# Side chains at the interface of a Protein C10 minibinder

The surface that this binder covered on Protein C10, from Microgastrinae, was mostly helical. It offered a patch of methionines and phenylalanine, a stretch flanked by arginines, and an adjoining loop. The 69-residue minibinder lay against it mainly through its first and third helices.

Target sequence: MASVTTFNADTAKAALNDVLLALNAPENVQKLSEAKESSGNEMMKMMQFIFPIVTQIQMDVIKKYGFSEGREGTIQFAQFIRTLEREDPEIARLHNQVRSYFLPSVASSPSAEASL

Starting binder: SREEYMRLMIKFIKIMLEMLEEYGKDDGELQKLVEDRKRELREGIRENDLKALEKLFRRVFDTFRREFA

Modelled complex:
């Protein structure tokens, strides 16, 4: 099994790109669209419906790079990326794209077109 | 139900704080924040205080989104 000890700037870019490809796969775009519809602007529903889907997609991808399944691997991945992005603007750019999927901005009041 | 809503809210607060704690293990300011929120969580649970837990959820959620996700 590949391990996190071989994780570097090159593999970080590959992993982040693979996560973005997975997030944009048609089946996942559909899942995320449905989750966003179910969540609306409610933080609790985002944690309930969006966060788990995005997290699972990321976990399935980063397992290939040696990260364990679940919370521990997710956090280790984020910690490695945090360290690497300080010195590599491309990693920072890719990471920001991935992060935008996890918890979208929350409007403090719904738009006038929301039915509630 | 109210009880189910509270349990889910407590669950997500715990998850977010645990992840923040591990993610920011070398960030003393973040560690202090996490410890303060943990005390607030224990008190909110002890007092069965839904309004306090909802306010806590928003504060933790905002921090989590800003720092981690």
């Amino acid at each position: 099994m590949a391990s996190v000890t071989t994780f570097n700037a090159d593999t970080a870019k590959a992993a982040l790109n693979d996560v973005l490809l997975a997030l944009n796969a048609p089946e996942n775009v559909q899942k995320l669209s449905e989750a966003k519809e179910s969540s609306g602007n409610e933080m609790m529903k985002m944690m309930q419906f969006i966060f788990p889907i995005v997290t699972q997609i990321q976990m399935d991808v980063i397992k290939k790079y040696g990260f364990s399944e679940g919370r521990e691997g997710t956090i280790q991945f984020a910690q490695f990326i945090r360290t690497l992005e300080r010195e590599d603007p491309e990693i920072a750019r890719l990471h920001n794209q991935v992060r935008s999927y996890f918890l979208p901005s929350v409007a403090s009041s719904p738009s006038a077109e929301a039915s509630l | 139900s109210r009880e189910e809503y509270m349990r889910l809210m407590i669950k997500f607060i715990k998850i977010m704080l645990e992840m923040l704690e591990e993610y920011g293990k070398d960030d003393g300011e973040l560690q202090k924040l996490v410890e303060d929120r943990k005390r607030e969580l224990r008190e909110g649970i002890r007092e069965n205080d839904l309004k306090a837990l909802e306010k806590l959820f928003r504060r933790v959620f905002d921090t989590f989104r800003r720092e981690f996700a």

All structures and binding outcomes here were computed, and none was measured. Each variant was compared with the parent sequence, meaning the best design up to that point.

## The third helix

After R65Y, predicted affinity for the target was lower. The binder's Arg65 had rested against Leu103 and Ser105 in the target's loop, whereas tyrosine reached only Leu103. A rigid ring may have followed this loop less well than a long, flexible side chain.

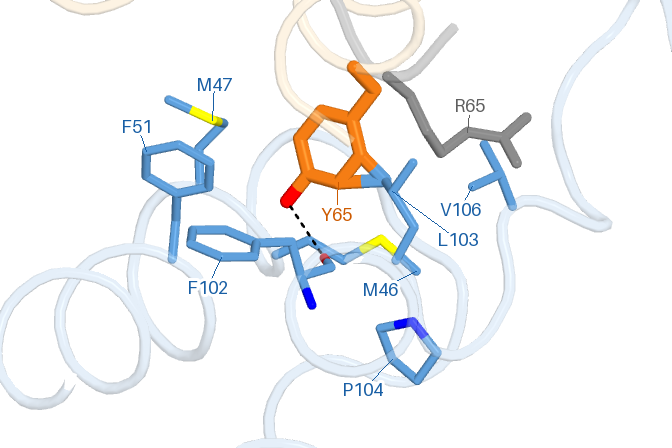
R65Y near the target's Phe102, Leu103 and Pro104, with the old side chain gray, the new one orange and target residues blue. In every panel, a dashed line is a polar contact in that particular model; the discussion ignores those that don't recur across predictions.

With F57L built in, the target was expected to find the binder a looser partner. Leucine kept the phenylalanine's contacts with the target's Met43 and Met44 and added Met47, so lost partners did not explain the result. Methionines often favor aromatic neighbors, which may have mattered.

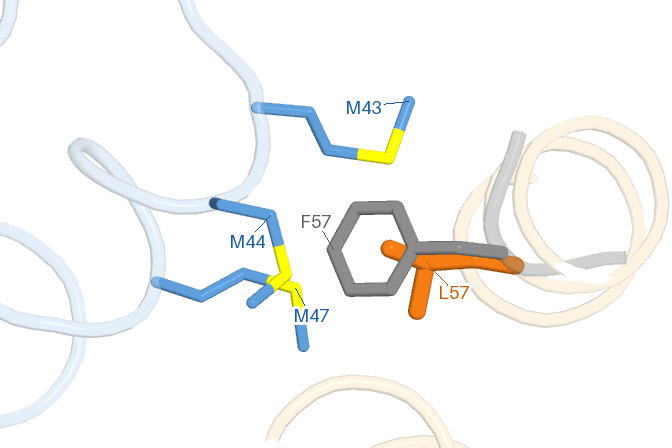
F57L beside the target's Met43, Met44 and Met47.

For F64Y, modelled binding deteriorated. The binder's Phe64 had bridged the target's Phe51 and Leu103, but tyrosine touched only Phe51, as the binder's Phe61 now did too. The hydroxyl may have disturbed the ring's fit between two nonpolar residues.

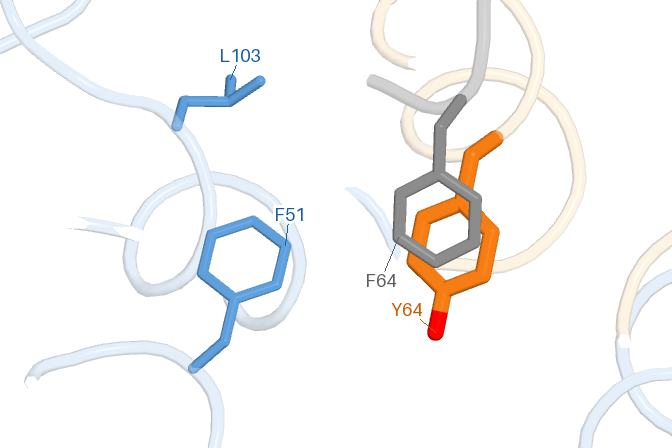
F64Y with the target's Phe51 and Leu103.

## Along the first helix

After I15L, computed affinity was higher, and this variant became the parent sequence. Isoleucine had grazed the target's Arg71, and leucine grazed Met47 as well. Such faint contacts explained little, though leucine's greater preference for helices may have helped.

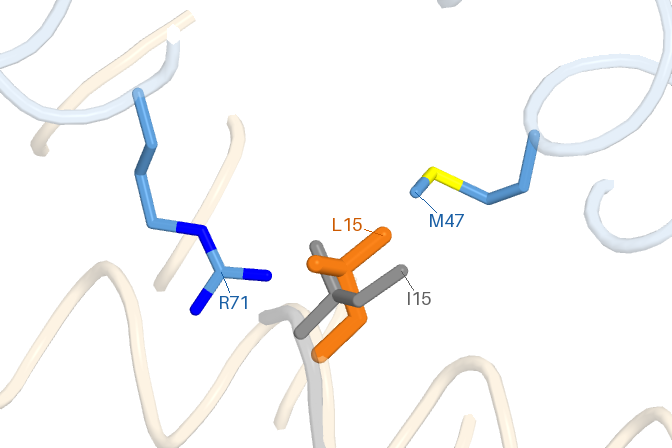
I15L near the target's Met47 and Arg71.

E22L was predicted to make the binder a far looser partner. Glutamate had leaned on the target's Ile75 and made a backbone hydrogen bond with Gln79. With leucine the binder shifted: the residue met Thr74 and Ile75, its backbone bond moved to Arg82, and the binder's Met19 lost Ile75. A nonpolar side chain here may have favored a poorer placement.

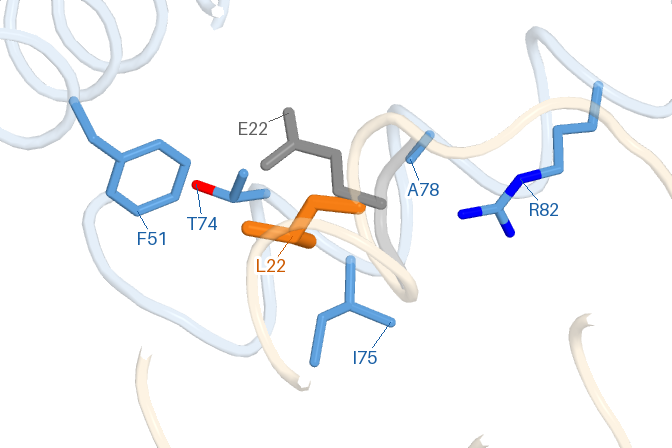
E22L with the target's Thr74, Ile75 and Arg82, the old binder overlaid on the new pose.

## Facing Phe51 and the target's loop

Relative to the parent sequence, F64M weakened predicted binding. Methionine held the target's Leu103 but gave up Phe51, and the binder's Phe68 lost Thr74. Gains elsewhere with the target's Met47, Gln48 and Arg71 apparently could not replace the ring's bridge.

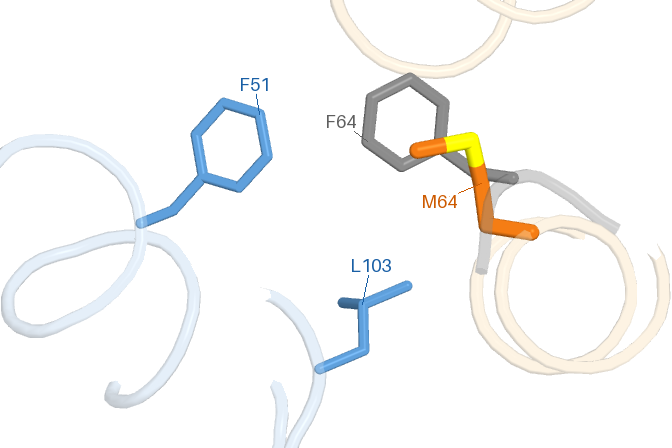
F64M alongside the target's Phe51 and Leu103.

After F68L, modelled affinity fell. Near the end of the binder's third helix, Phe68 had covered the target's Thr74, Ile75 and Ala78, while leucine reached only Ile75. The binder's Phe61 and Phe64 also lost Leu103, suggesting that the larger ring helped seat the helix.

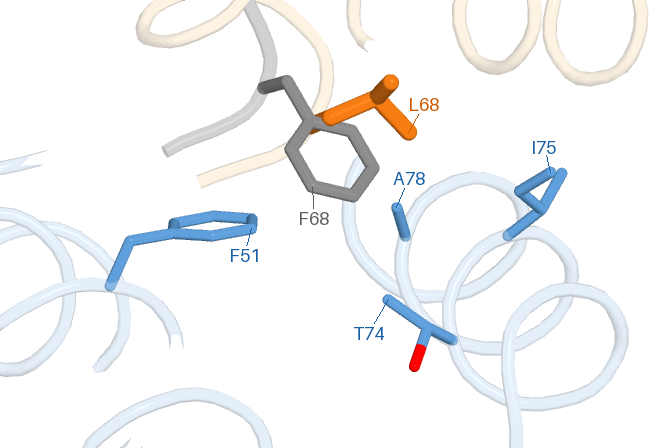
F68L near the target's Thr74, Ile75 and Ala78.

Tried again, now alongside Leu15, R65Y gave an expected looser partner. In this parent sequence, Arg65 also donated a hydrogen bond to the backbone of the target's Leu103. Tyrosine lost that bond and the Ser105 contact, though it gained packing against the target's Arg99. The binder's Arg66 lost its backbone bond with Arg99.

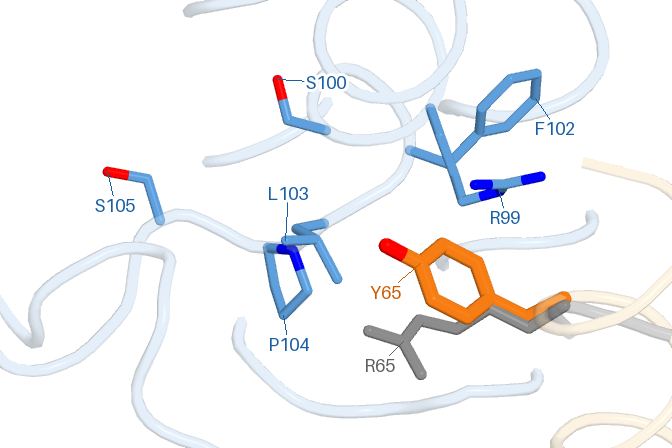
R65Y against the target's Arg99, Leu103 and Ser105.

With F61W, computed binding declined. Tryptophan retained the phenylalanine's contacts with the target's Met43, Met47 and Leu103 and added Met46, but the binder's Phe68 lost Thr74. The contacts gave no clear cause, though the bulkier ring may have crowded the site.

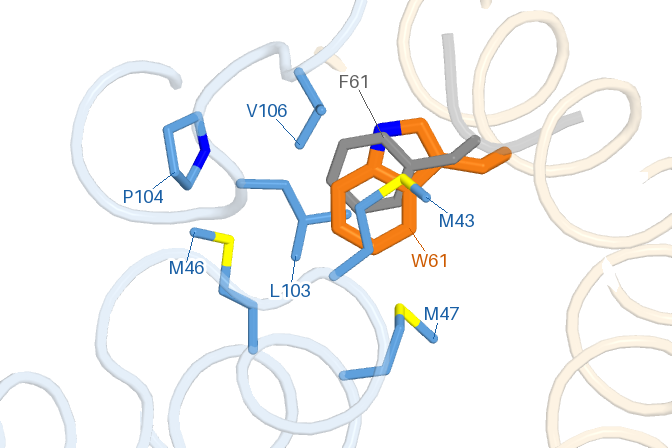
F61W among the target's Met43, Met46, Met47 and Leu103.

After R65E, predicted affinity was much lower. Glutamate still touched the target's Leu103, but it could not donate arginine's hydrogen bond and missed Ser105. The binder's Phe64, Arg66 and Phe68 lost contacts too. As with tyrosine, removing arginine seemed to loosen the hold on the loop, and reversing the charge may have added to the cost.

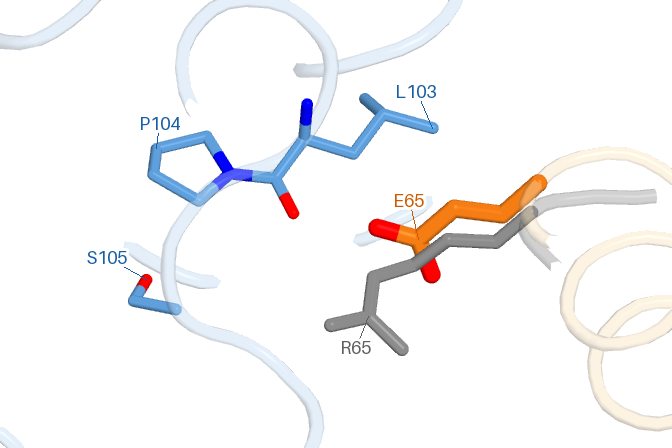
R65E beside the target's Leu103, Pro104 and Ser105.

In the model, F64I left the target with a much looser partner. Isoleucine lost the target's Phe51 and only brushed Leu103, while the binder's first helix gave up contacts with Ile75 and Gln79. The short, branched side chain probably could not span the space the ring had filled.

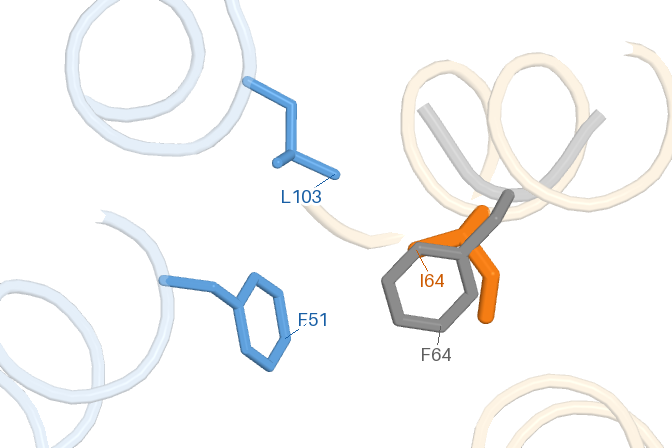
F64I with the target's Phe51 and Leu103.

## Between the binder's helices

For M19I, predicted binding improved, and the edit joined Leu15 in the parent sequence. Methionine had touched the target's Phe51, Arg71 and Ile75. Isoleucine kept the latter two, and the binder's Phe68 picked up Phe51. The compact side chain may have let that ring settle better, despite contacts lost elsewhere with the target's Thr74, Arg82 and Ser105.

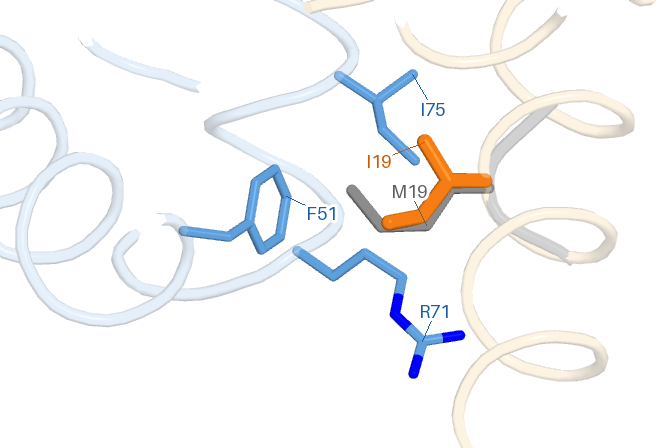
M19I near the target's Phe51, Arg71 and Ile75.

After L15Y, computed affinity dropped. Leucine had hardly reached the target, whereas tyrosine pressed against its Met47 and Phe51, and the binder's Glu67 gained a salt bridge with Arg82. The binder's Phe68 lost Phe51, however, so the new ring may have displaced a more useful contact.

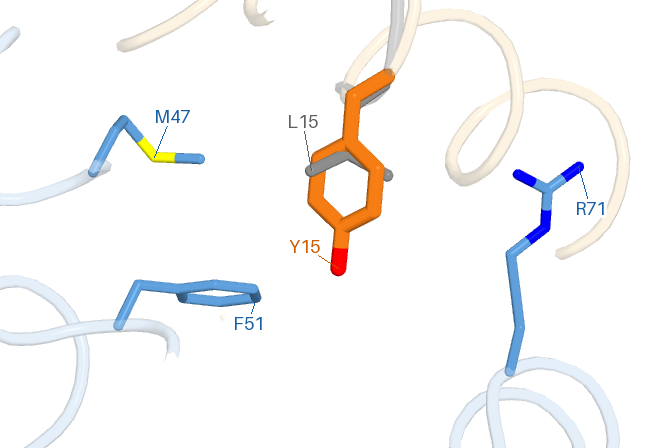
L15Y beside the target's Met47, Phe51 and Arg71.

F64L was expected to loosen the partnership greatly. The binder's Phe64 by then touched the target's Met47, Phe51 and Leu103, and leucine kept only Leu103. The binder's Ile19 reached Phe51, but its Arg65 and Ala69 lost contacts with Arg99 and Phe102. Like the earlier replacements, leucine failed to bridge Phe51 and Leu103.

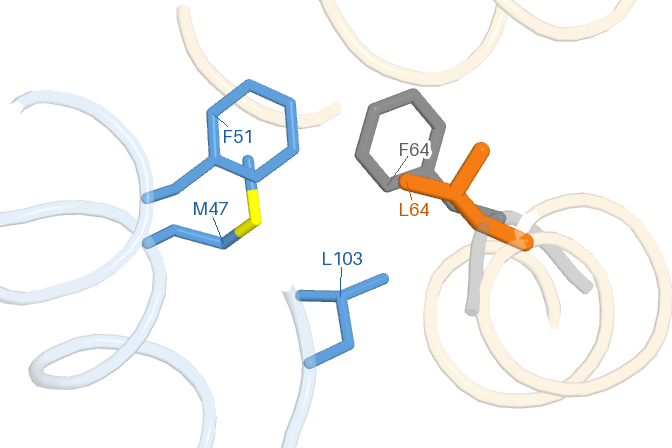
F64L among the target's Met47, Phe51 and Leu103.

With F61L, modelled binding deteriorated sharply. Leucine held the target's Met43 but lost Met47 and Leu103, and the binder's Phe68 came off Phe51. New polar contacts from the binder's Arg65 and Glu67 did not compensate. Together with the tryptophan result, this suggested a site sized for phenylalanine.

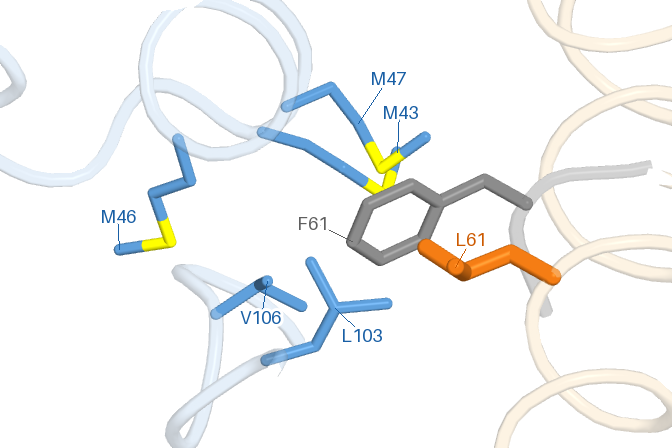
F61L near the target's Met43, Met47 and Leu103.

## Around Ile75 and Arg82

After E22Q, predicted affinity was about the same, so the parent sequence kept glutamate. Glutamine preserved both the packing on the target's Ile75 and the backbone bond with Gln79. Set beside the leucine variant, this implied that polarity or shape mattered more here than negative charge.

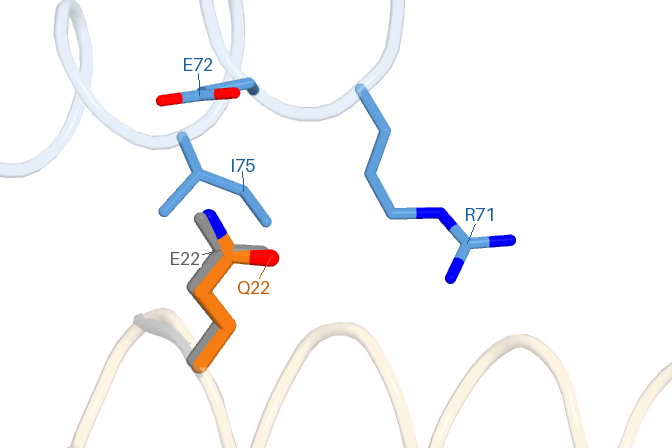
E22Q beside the target's Arg71, Glu72 and Ile75.

E67Y made the binder a much looser partner in the prediction. Glutamate, on the third helix, had only skimmed the target's Arg82 and Arg99. Tyrosine skimmed Arg82 alone, and the binder's Arg65 lost its backbone bond with Arg99. A negative charge near these arginines may have mattered even without close contact.

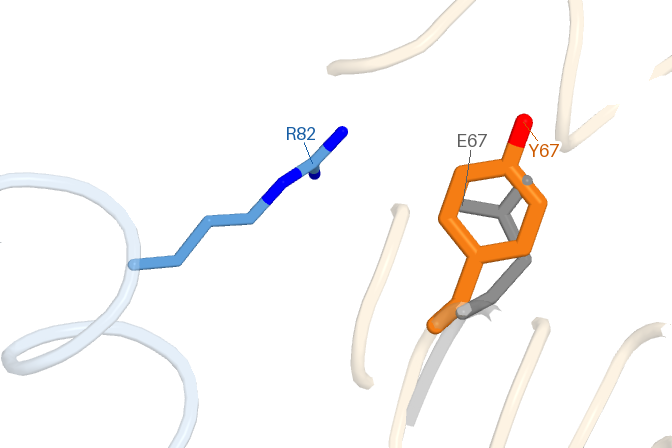
E67Y near the target's Arg82.

For F68Y, computed binding strengthened, and the edit entered the parent sequence. Tyrosine met the same target residues as phenylalanine, namely Phe51, Ile75 and Ala78, so the contacts did not explain the gain. The ring was preserved, and its hydroxyl may have suited the polar surroundings of this patch.

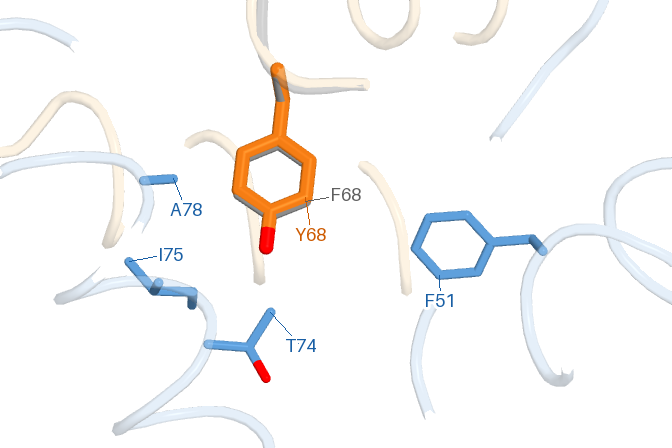
F68Y with the target's Phe51, Thr74, Ile75 and Ala78.

## The methionine patch

After F12Y, modelled affinity was essentially unchanged, and the parent sequence kept phenylalanine. Both rings lay against the target's Met44, Met47 and Gln48, so this first-helix site seemed to accept a hydroxyl without benefiting from it.

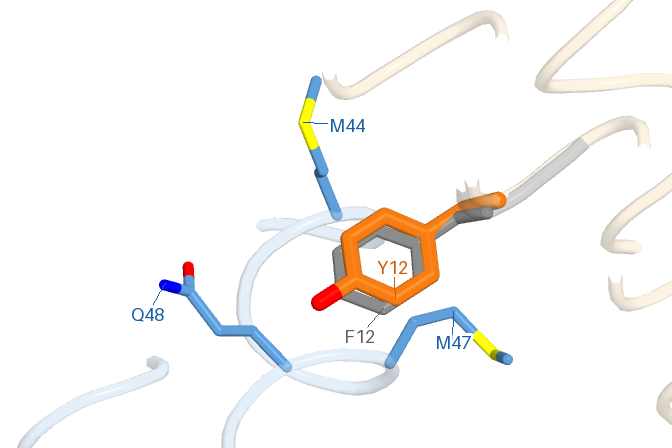
F12Y against the target's Met44, Met47 and Gln48.

## What the target favored

The best design carried I15L/M19I/F68Y. It was predicted to bind far better than the starting binder, and its interface was modelled with confidence.

Final binder: SREEYMRLMIKFIKLMLEILEEYGKDDGELQKLVEDRKRELREGIRENDLKALEKLFRRVFDTFRREYA

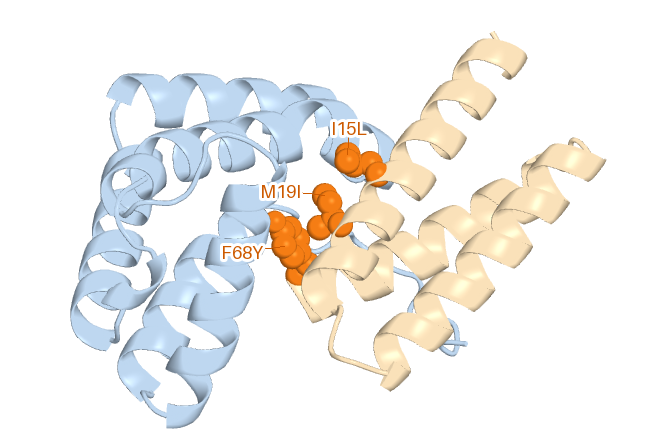
The whole final complex, with the target pale blue, the binder pale orange and side chains that differ from the start as orange spheres.

The predictions favored an aromatic face on the binder, laid across the target's Met43, Met44, Met47, Phe51 and Leu103. Phenylalanine was preferred at binder positions 57, 61 and 64, and tyrosine at 68, over the target's Ile75 and Ala78. Position 12 accepted either ring. Beside this core, modest aliphatic side chains did best, with leucine at 15 and isoleucine at 19.

Around the edges, the models favored the binder's Arg65 against the target's loop, Glu67 near the target's arginines, and glutamate or glutamine at binder position 22. The binder's Glu18 and Asp27 formed salt bridges with the target's Arg71 and Arg82, although neither was varied.

The predictions argued against swapping core rings for aliphatic side chains, adding bulk at binder positions 15 or 61, or adding a hydroxyl at 64. They also disfavored leucine at 22, tyrosine at 65 or 67, and a negative charge at 65. Reaching more target residues was no guarantee of tighter predicted binding.